Tuning an antibody against DNA-damage-inducible protein I

The surface this antibody Fv covers on DNA-damage-inducible protein I, from Enterobacterales, is largely helical. It mixes exposed tryptophans and leucines with lysines and an acidic stretch near the C-terminus.

Target sequence: MRVEISIAKEKFSKLPSKAPAALQAEMERRLSKEYQDVEVIVKPAGSDGLSVLRTVNKDSAKKNVENVLKETWESADDWFF

Starting antibody: VH: EVQLQQSGPELVKPGASVKVSCKASGYTSSLYGIYWVKQSHGKSLEWIGYIFIAISDTSYNQKFKGKATLTVDKSSSTAFMHLNSLTSEDSAVYYCARLDMFSPNRMDYWGQGTSVTVSS VL: DIVLTQSPASLAVSLGQRATISCKASQSVIRRGNNFMNWYQQKPGQPPKLLIYAASNLHSAIPARFSGSGSGTDFTLNIHPVQEEDAATYYCQQILRRRVTFGGGTKLEIK

Computed backbone of the complex, before any changes:
């Protein structure tokens, strides 16, 4: 499974320097409980976005990734400081 | 600079509904929540709920479940709060505020407030 | 929910003196060594303005005469020296795990 979290280029350059790697690591940790060979990439792009690649049943996988992103948001006081 | 611009004041009758908007401008990502806060005249601030913009997911204060509905239009970067079945107890100033995923312990951007007055 | 109790409800302080405002939480607001307690200033007709975050960190562009202290359940906002523009209502706020509660507020008047 490959998850791409795209952030608009002008916004990406203003993130805390550790933020992309921390989000990647936390999302990989959570998704690896259910999926194999998980890679999460937080990257600059033309616009904000979320895509799920290299998986069967992409609609179901995208909903699961969205739920994990929700949990990651709700628990940010546990993993980002 | 991030700015939150709210819609103008509302004067409405009991039993009506109102929809308050909160437009985010300036630099933003989708990795943030828009929080809604009520302040009745002469009283403290009370949290209503939030919407996490990235996936349009909502969480509510139990007191406001059934009263408030939070939505977002991502294309315009505008969050909305819908209040139904208005009574005089709903007369207040309503604020939106931003909580960024990467600044998890602070709300550093607030809208200017929207006054809602419910009168017969 | 975590209840925040501010004291006093109001105080009047002479220009140049120290104002001290207390906030007590019904439960600890510490997570991973961080206190999820903030302080806001609100003037009439304006939104709340963030002063202090994580108990003791001064927010950008806030004067150094504002300071916060405390940990766990007991927190203090200090203003020294008090200036005329500090006449406002002050609120503590906890934000642990995205759930928010506010203190009842403390009105500061300048004598």
């Amino acid at each position: 499974m490959r998850v791409e979290i795209s952030i608009a280029k002008e916004k990406f350059s203003k993130l805390p320097s550790k933020a992309p790697a921390a989000l990647q690591a936390e999302m990989e940790r959570r998704l690896s409980k259910e999926y194999q060979d998980v890679e999460v990439i937080v990257k600059p792009a033309g616009s904000d976005g979320l895509s799920v690649l290299r998986t069967v049943n992409k609609d179901s996988a995208k909903k699961n990734v969205e739920n994990v992103l929700k949990e990651t948001w709700e628990s940010a006081d546990d993993w980002f400081f | 600079e991030v700015q939150l611009q709210q819609s103008g004041p509302e004067l409405v009758k009991p039993g009506a509904s109102v929809k308050v908007s909160c437009k985010a401008s300036g630099y933003t990502s989708s990795l943030y929540g828009i929080y809604w806060v009520k302040q009745s005249h002469g009283k403290s601030l009370e949290w209503i709920g939030y919407i996490f913009i990235a996936i349009s997911d909502t969480s509510y204060n139990q007191k406001f479940k059934g009263k408030a509905t939070l939505t977002v239009d991502k294309s315009s970067s505008t969050a909305f709060m819908h209040l139904n079945s208005l009574t005089s107890e709903d007369s207040a100033v309503y604020y939106c505020a931003r909580l960024d995923m990467f600044s998890p312990n602070r709300m550093d951007y607030w809208g200017q407030g929207t006054s809602v007055t419910v009168s017969s | 929910d975590i209840v925040l109790t501010q004291s006093p409800a109001s105080l009047a302080v002479s220009l140049g003196q120290r104002a001290t405002i207390s906030c007590k939480a019904s439960q600890s607001v510490i997570r991973r060594g961080n206190n999820f307690m903030n302080w806001y200033q609100q003037k009439p007709g304006q939104p709340p303005k963030l002063l202090i975050y994580a108990a003791s960190n001064l927010h950008s562009a806030i004067p150094a005469r504002f300071s916060g202290s405390g940990s766990g359940t007991d927190f203090t906002l200090n203003i020294h020296p008090v200036q005329e523009e500090d006449a406002a209502t002050y609120y503590c706020q906890q934000i642990l795990r995205r759930r928010v509660t506010f203190g009842g507020g403390t009105k500061l008047e300048i004598k």

All structures here are modeled, so every effect on binding is a prediction, not a measurement. Numbering runs sequentially along each chain, without an antibody numbering scheme. Antibody residues are marked heavy or light, and the others belong to the target. Each round is compared with the parent, the best design so far.

1. What does light R32Y do in CDR-L1? Result: predicted binding is reduced. Light Arg32 hydrogen-bonds to the backbone of target Asp78 and lies against Asp78 and Phe81. Tyrosine keeps only the packing on Asp78, and some heavy CDR-H1 contacts also disappear. A long, positive side chain probably suits this acidic end of the target better.

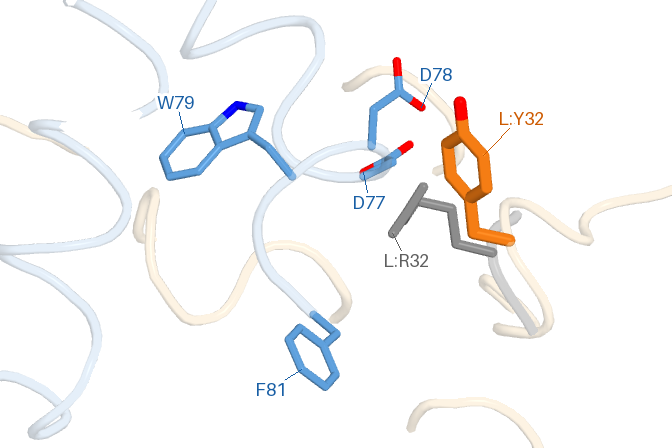
Light R32Y beside Asp77, Asp78, Trp79 and Phe81, with the old side chain gray, the new one orange and target residues blue. Only one of the repeated predictions is pictured each time, with dashes for its possible hydrogen bonds; the discussion ignores those that don't recur across predictions.

2. How does heavy D57Y fare in CDR-H2? Result: predicted binding is improved. Heavy Asp57 forms a salt bridge with target Lys70 but sits close to the like charge of Glu74. Tyrosine packs against both and hydrogen-bonds to Glu74. Turning a likely repulsion into a contact seems worth more than the salt bridge. This becomes the parent.

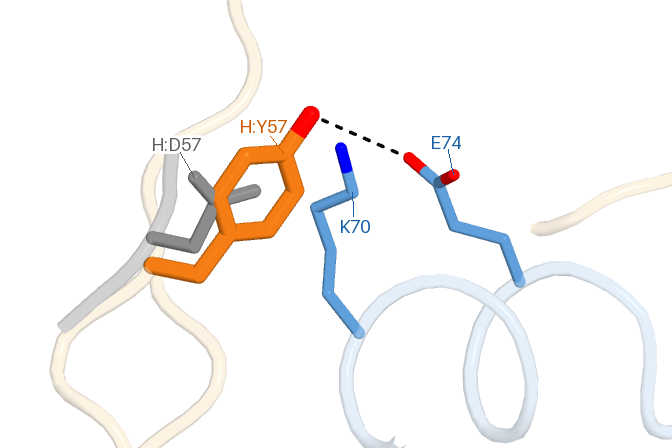
Heavy D57Y with target Lys70 and Glu74.

3. What happens when heavy S29Y, heavy M101P and light R98M come together? Result: the combination badly underperforms in silico, and no reliable binding pose emerges. In the parent, heavy Ser29 only grazes the target, heavy Met101 rests on Thr72, Trp73 and Trp79, and light Arg98 touches Glu74 and hydrogen-bonds to the Trp73 backbone. The round cannot separate the three effects.

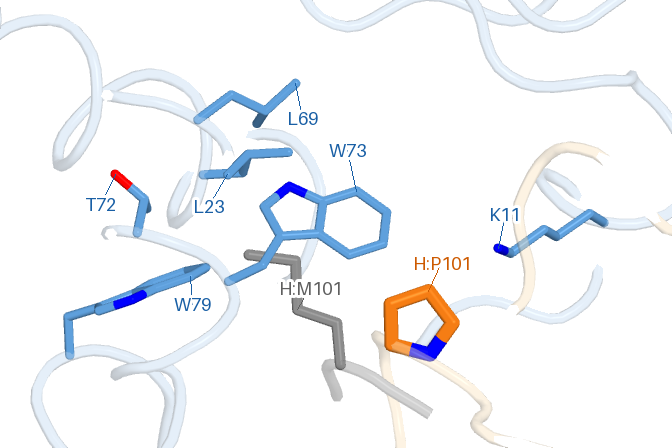
Heavy M101P with target residues including Thr72, Trp73 and Trp79.

4. What about heavy D100E in CDR-H3? Result: predicted binding is essentially unchanged. Either acid merely brushes target Trp73, so the extra methylene appears to matter little. The parent keeps aspartate.

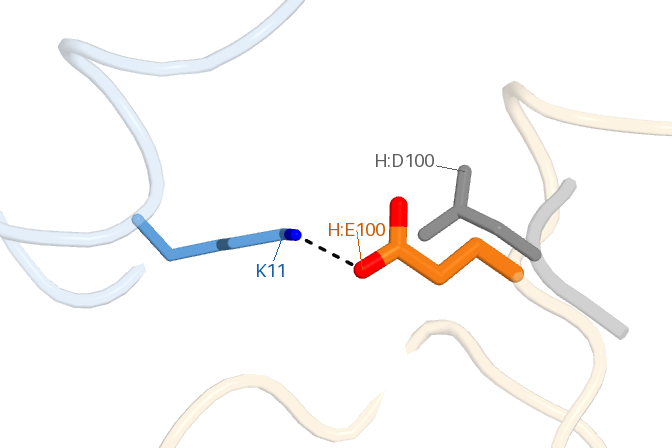
Heavy D100E with target Lys11.

5. What does heavy G33F do in CDR-H1? Result: predicted binding is much weaker. Heavy Gly33 sits at the fringe of target Trp73, while phenylalanine finds no consistent contact. The pose shifts, and heavy Tyr50 loses its hydrogen bond and packing with Trp73. The ring may be too bulky for the original arrangement.

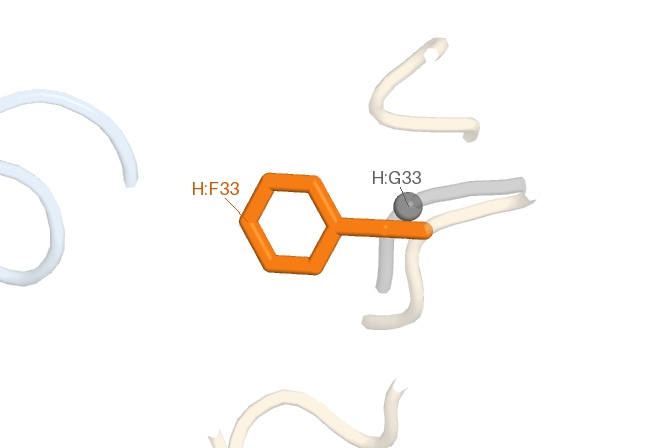
Heavy G33F, with the old binder laid onto the new pose and no target residue close enough to draw.

6. How does the nearby heavy Y35V fare? Result: it is expected to hurt severely. Heavy Tyr35 hardly touches target Trp73, yet with valine the model cannot place the antibody with confidence. Direct contacts do not explain this, though the ring may support the surrounding loops.

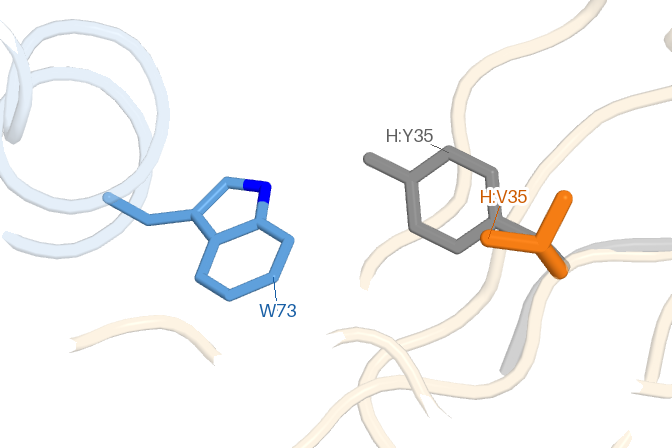
Heavy Y35V with target Trp73, the variant laid onto the earlier design's pose.

7. What does heavy G33M do? Result: predicted binding is reduced, though less than with phenylalanine. Unlike glycine, methionine packs on target Trp73. However, heavy Tyr50 loses a hydrogen bond to Glu74, and heavy Met101 loses Trp79. Both replacements suggest that bulk here disturbs neighboring contacts.

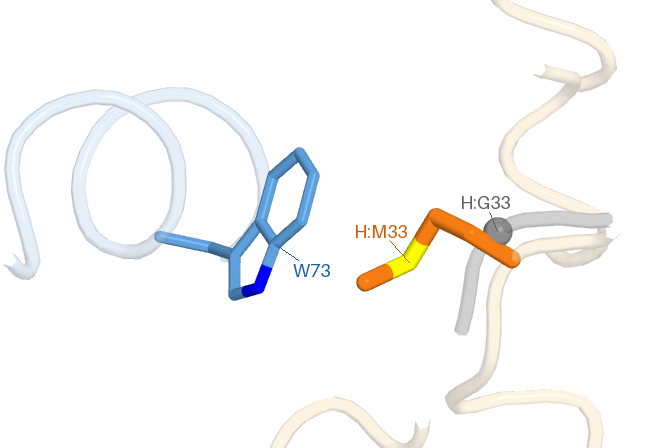
Heavy G33M with target Trp73, the old binder laid onto the new pose.

8. What follows from heavy Y57N? Result: the variant is far inferior by the score. Asparagine still touches target Lys70 but gives up tyrosine's packing and hydrogen bond with Glu74. It also cannot make aspartate's salt bridge. The gain in round 2 therefore seems to depend on tyrosine's reach and ring, beyond simply removing a charge.

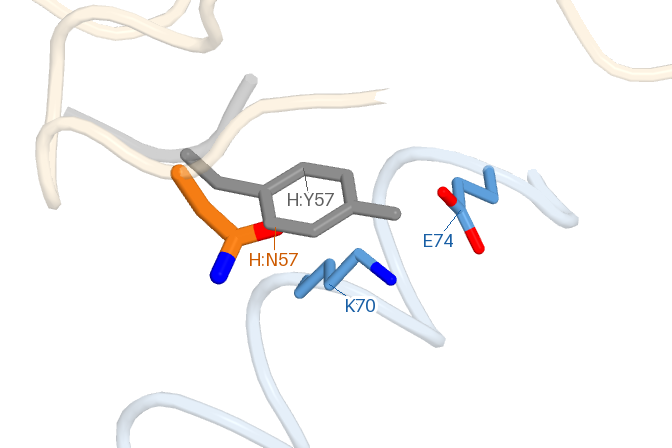
Heavy Y57N with target Lys70 and Glu74.

9. How does heavy M101G fare in CDR-H3? Result: predicted binding is greatly reduced, with no dependable pose. Glycine removes the side chain that covers target Thr72, Trp73 and Trp79, and may also loosen the loop. This single mutation suggests that the hydrophobic patch needs filling.

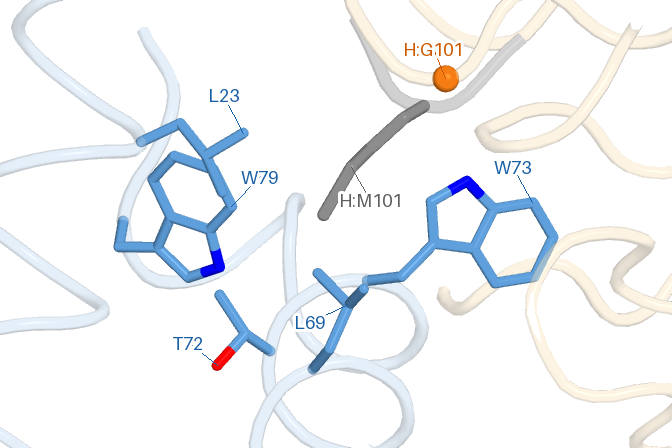
Heavy M101G with target Leu23, Leu69, Thr72, Trp73 and Trp79.

10. What does heavy Y50V do in CDR-H2? Result: predicted binding is far weaker. Heavy Tyr50 packs on target Trp73 and hydrogen-bonds to both Trp73 and Glu74. Valine is short, has no hydroxyl and scarcely reaches Trp73. New contacts around target Ile7 and Lys11 apparently do not compensate.

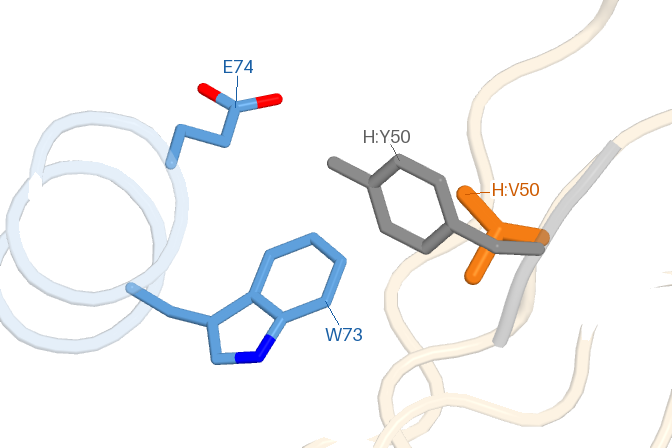
Heavy Y50V with target Trp73 and Glu74.

11. What about heavy F102S in CDR-H3? Result: it underperforms sharply in silico, and the pose becomes uncertain. Heavy Phe102 nestles among target Leu15, Pro16, Ala19, Leu23, Trp79 and Phe80. Small, polar serine probably cannot replace a ring in such nonpolar surroundings.

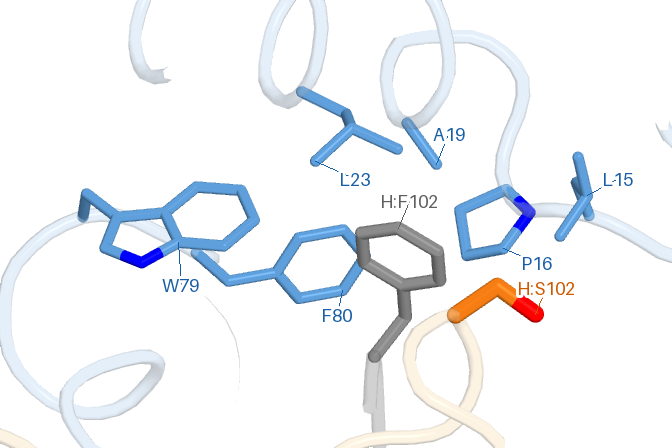
Heavy F102S with target Leu15, Pro16, Ala19, Leu23, Trp79 and Phe80.

12. How does light R97D fare in CDR-L3? Result: this charge reversal is expected to hurt greatly. The backbone hydrogen bond to target Asp77 survives, but light Arg97's salt bridge to Asp78 is gone, and the new aspartate sits near Asp77. Swapping attraction for repulsion is the likely cause.

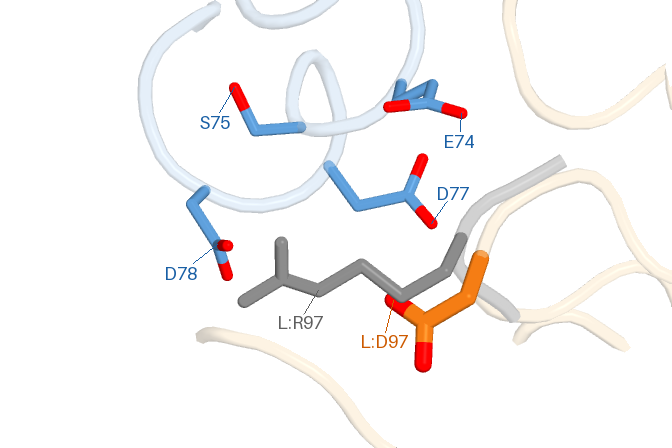
Light R97D with target Glu74, Ser75, Asp77 and Asp78.

13. What does heavy Y32R do in CDR-H1? Result: predicted binding stays about level. Both side chains only skim target Trp73. Elsewhere, heavy Ser30 gains a hydrogen bond to Asp48 while heavy Tyr50 loses one to Glu74. The parent keeps tyrosine.

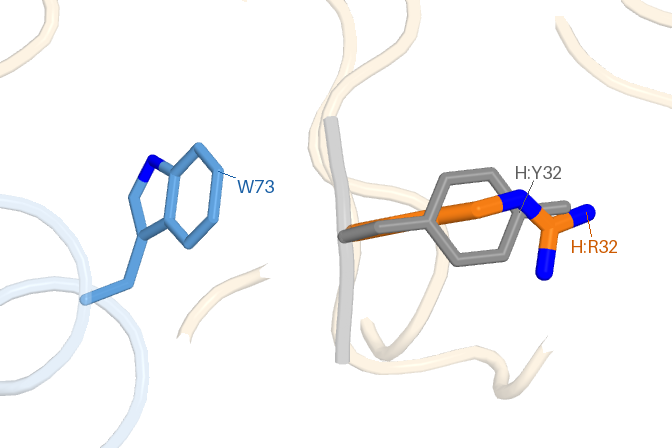
Heavy Y32R with target Trp73.

14. What comes of light F36L in CDR-L1? Result: predicted binding is stronger. Phenylalanine and leucine both pack on target Asp77, so the contacts offer no clear explanation, although the smaller side chain may fit more easily. Light Leu36 joins heavy Tyr57 in the new parent.

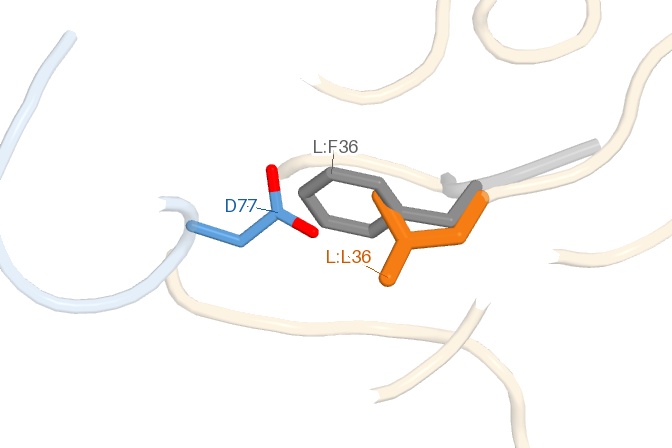
Light F36L with target Asp77.

15. What happens with heavy L31F, L99Q and M101F together? Result: the trio outperforms the parent in silico. Where heavy Leu31 grazed target Ile7 and Leu23, phenylalanine packs on Ile5, Ile7 and Asp48. Heavy Phe101 keeps methionine's contacts and adds Leu23 and Leu69. Heavy Gln99 largely gives up leucine's packing on Trp73. Broader hydrophobic coverage is a plausible reason, but no mutation can be credited alone. All three carry forward.

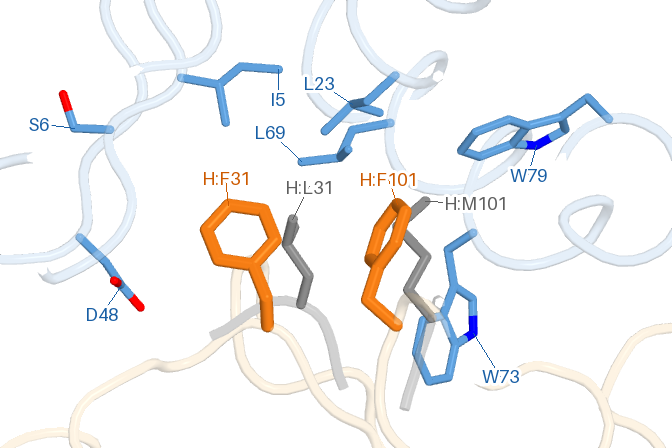
Heavy M101F and L31F with target residues including Ile5, Leu23, Asp48, Leu69, Trp73 and Trp79.

16. How does heavy D100Y fare in CDR-H3? Result: predicted binding is reduced. In this parent, heavy Asp100 forms a salt bridge with target Lys11, whereas tyrosine only brushes Lys11, Leu15 and Trp73. Heavy Tyr50 also loses its hydrogen bond to Glu74. Together with the neutral glutamate swap in round 4, this suggests that negative charge is useful here.

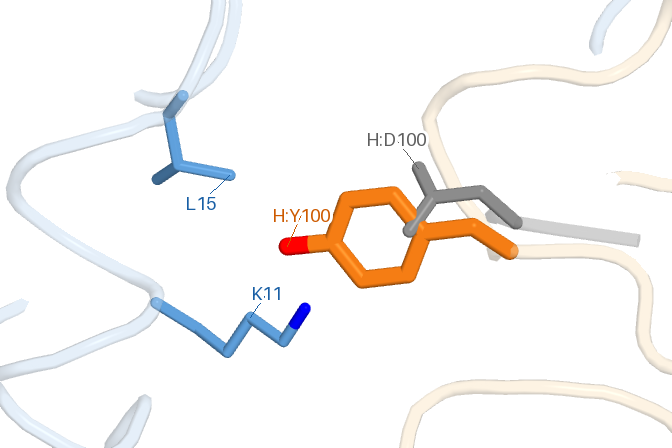
Heavy D100Y with target Lys11 and Leu15.

The best design is the one from round 15, carrying heavy L31F, D57Y, L99Q and M101F, plus light F36L. Its predicted binding is far stronger than the starting antibody's, and its interface is modeled with confidence.

Final antibody: VH: EVQLQQSGPELVKPGASVKVSCKASGYTSSFYGIYWVKQSHGKSLEWIGYIFIAISYTSYNQKFKGKATLTVDKSSSTAFMHLNSLTSEDSAVYYCARQDFFSPNRMDYWGQGTSVTVSS VL: DIVLTQSPASLAVSLGQRATISCKASQSVIRRGNNLMNWYQQKPGQPPKLLIYAASNLHSAIPARFSGSGSGTDFTLNIHPVQEEDAATYYCQQILRRRVTFGGGTKLEIK

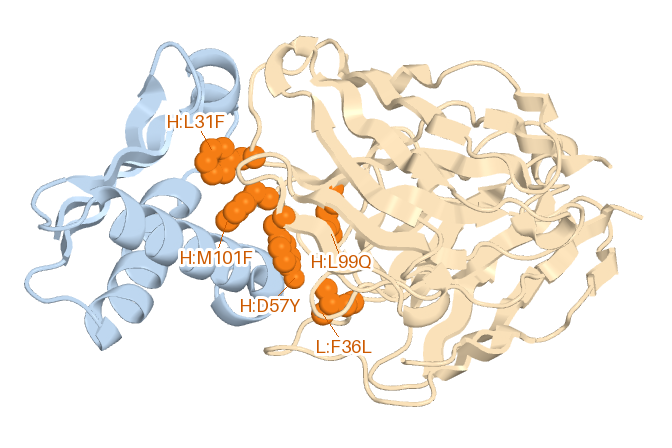
The whole final complex, with the target pale blue, the binder pale orange and side chains that differ from the start as orange spheres.

So what does this target want? The predictions favor large hydrophobic side chains at heavy 101 and 102, covering the patch around target Leu23, Trp73, Trp79 and Phe80. Heavy Phe31 extends that coverage to Ile5 and Ile7, though it was never tested alone. Tyrosines at heavy 50 and 57 suit the helix bearing Lys70, Trp73 and Glu74, supplying both packing and hydrogen bonds.

Around the edges, the predictions favor arginines at light 32 and 97 facing target Asp78, leucine over phenylalanine at light 36, and an acid at heavy 100 near Lys11. They argue against bulk at heavy 33, negative charge at light 97, and small replacements at heavy 50, 57, 101 or 102. They also favor keeping heavy Tyr35, even though it makes almost no direct contact.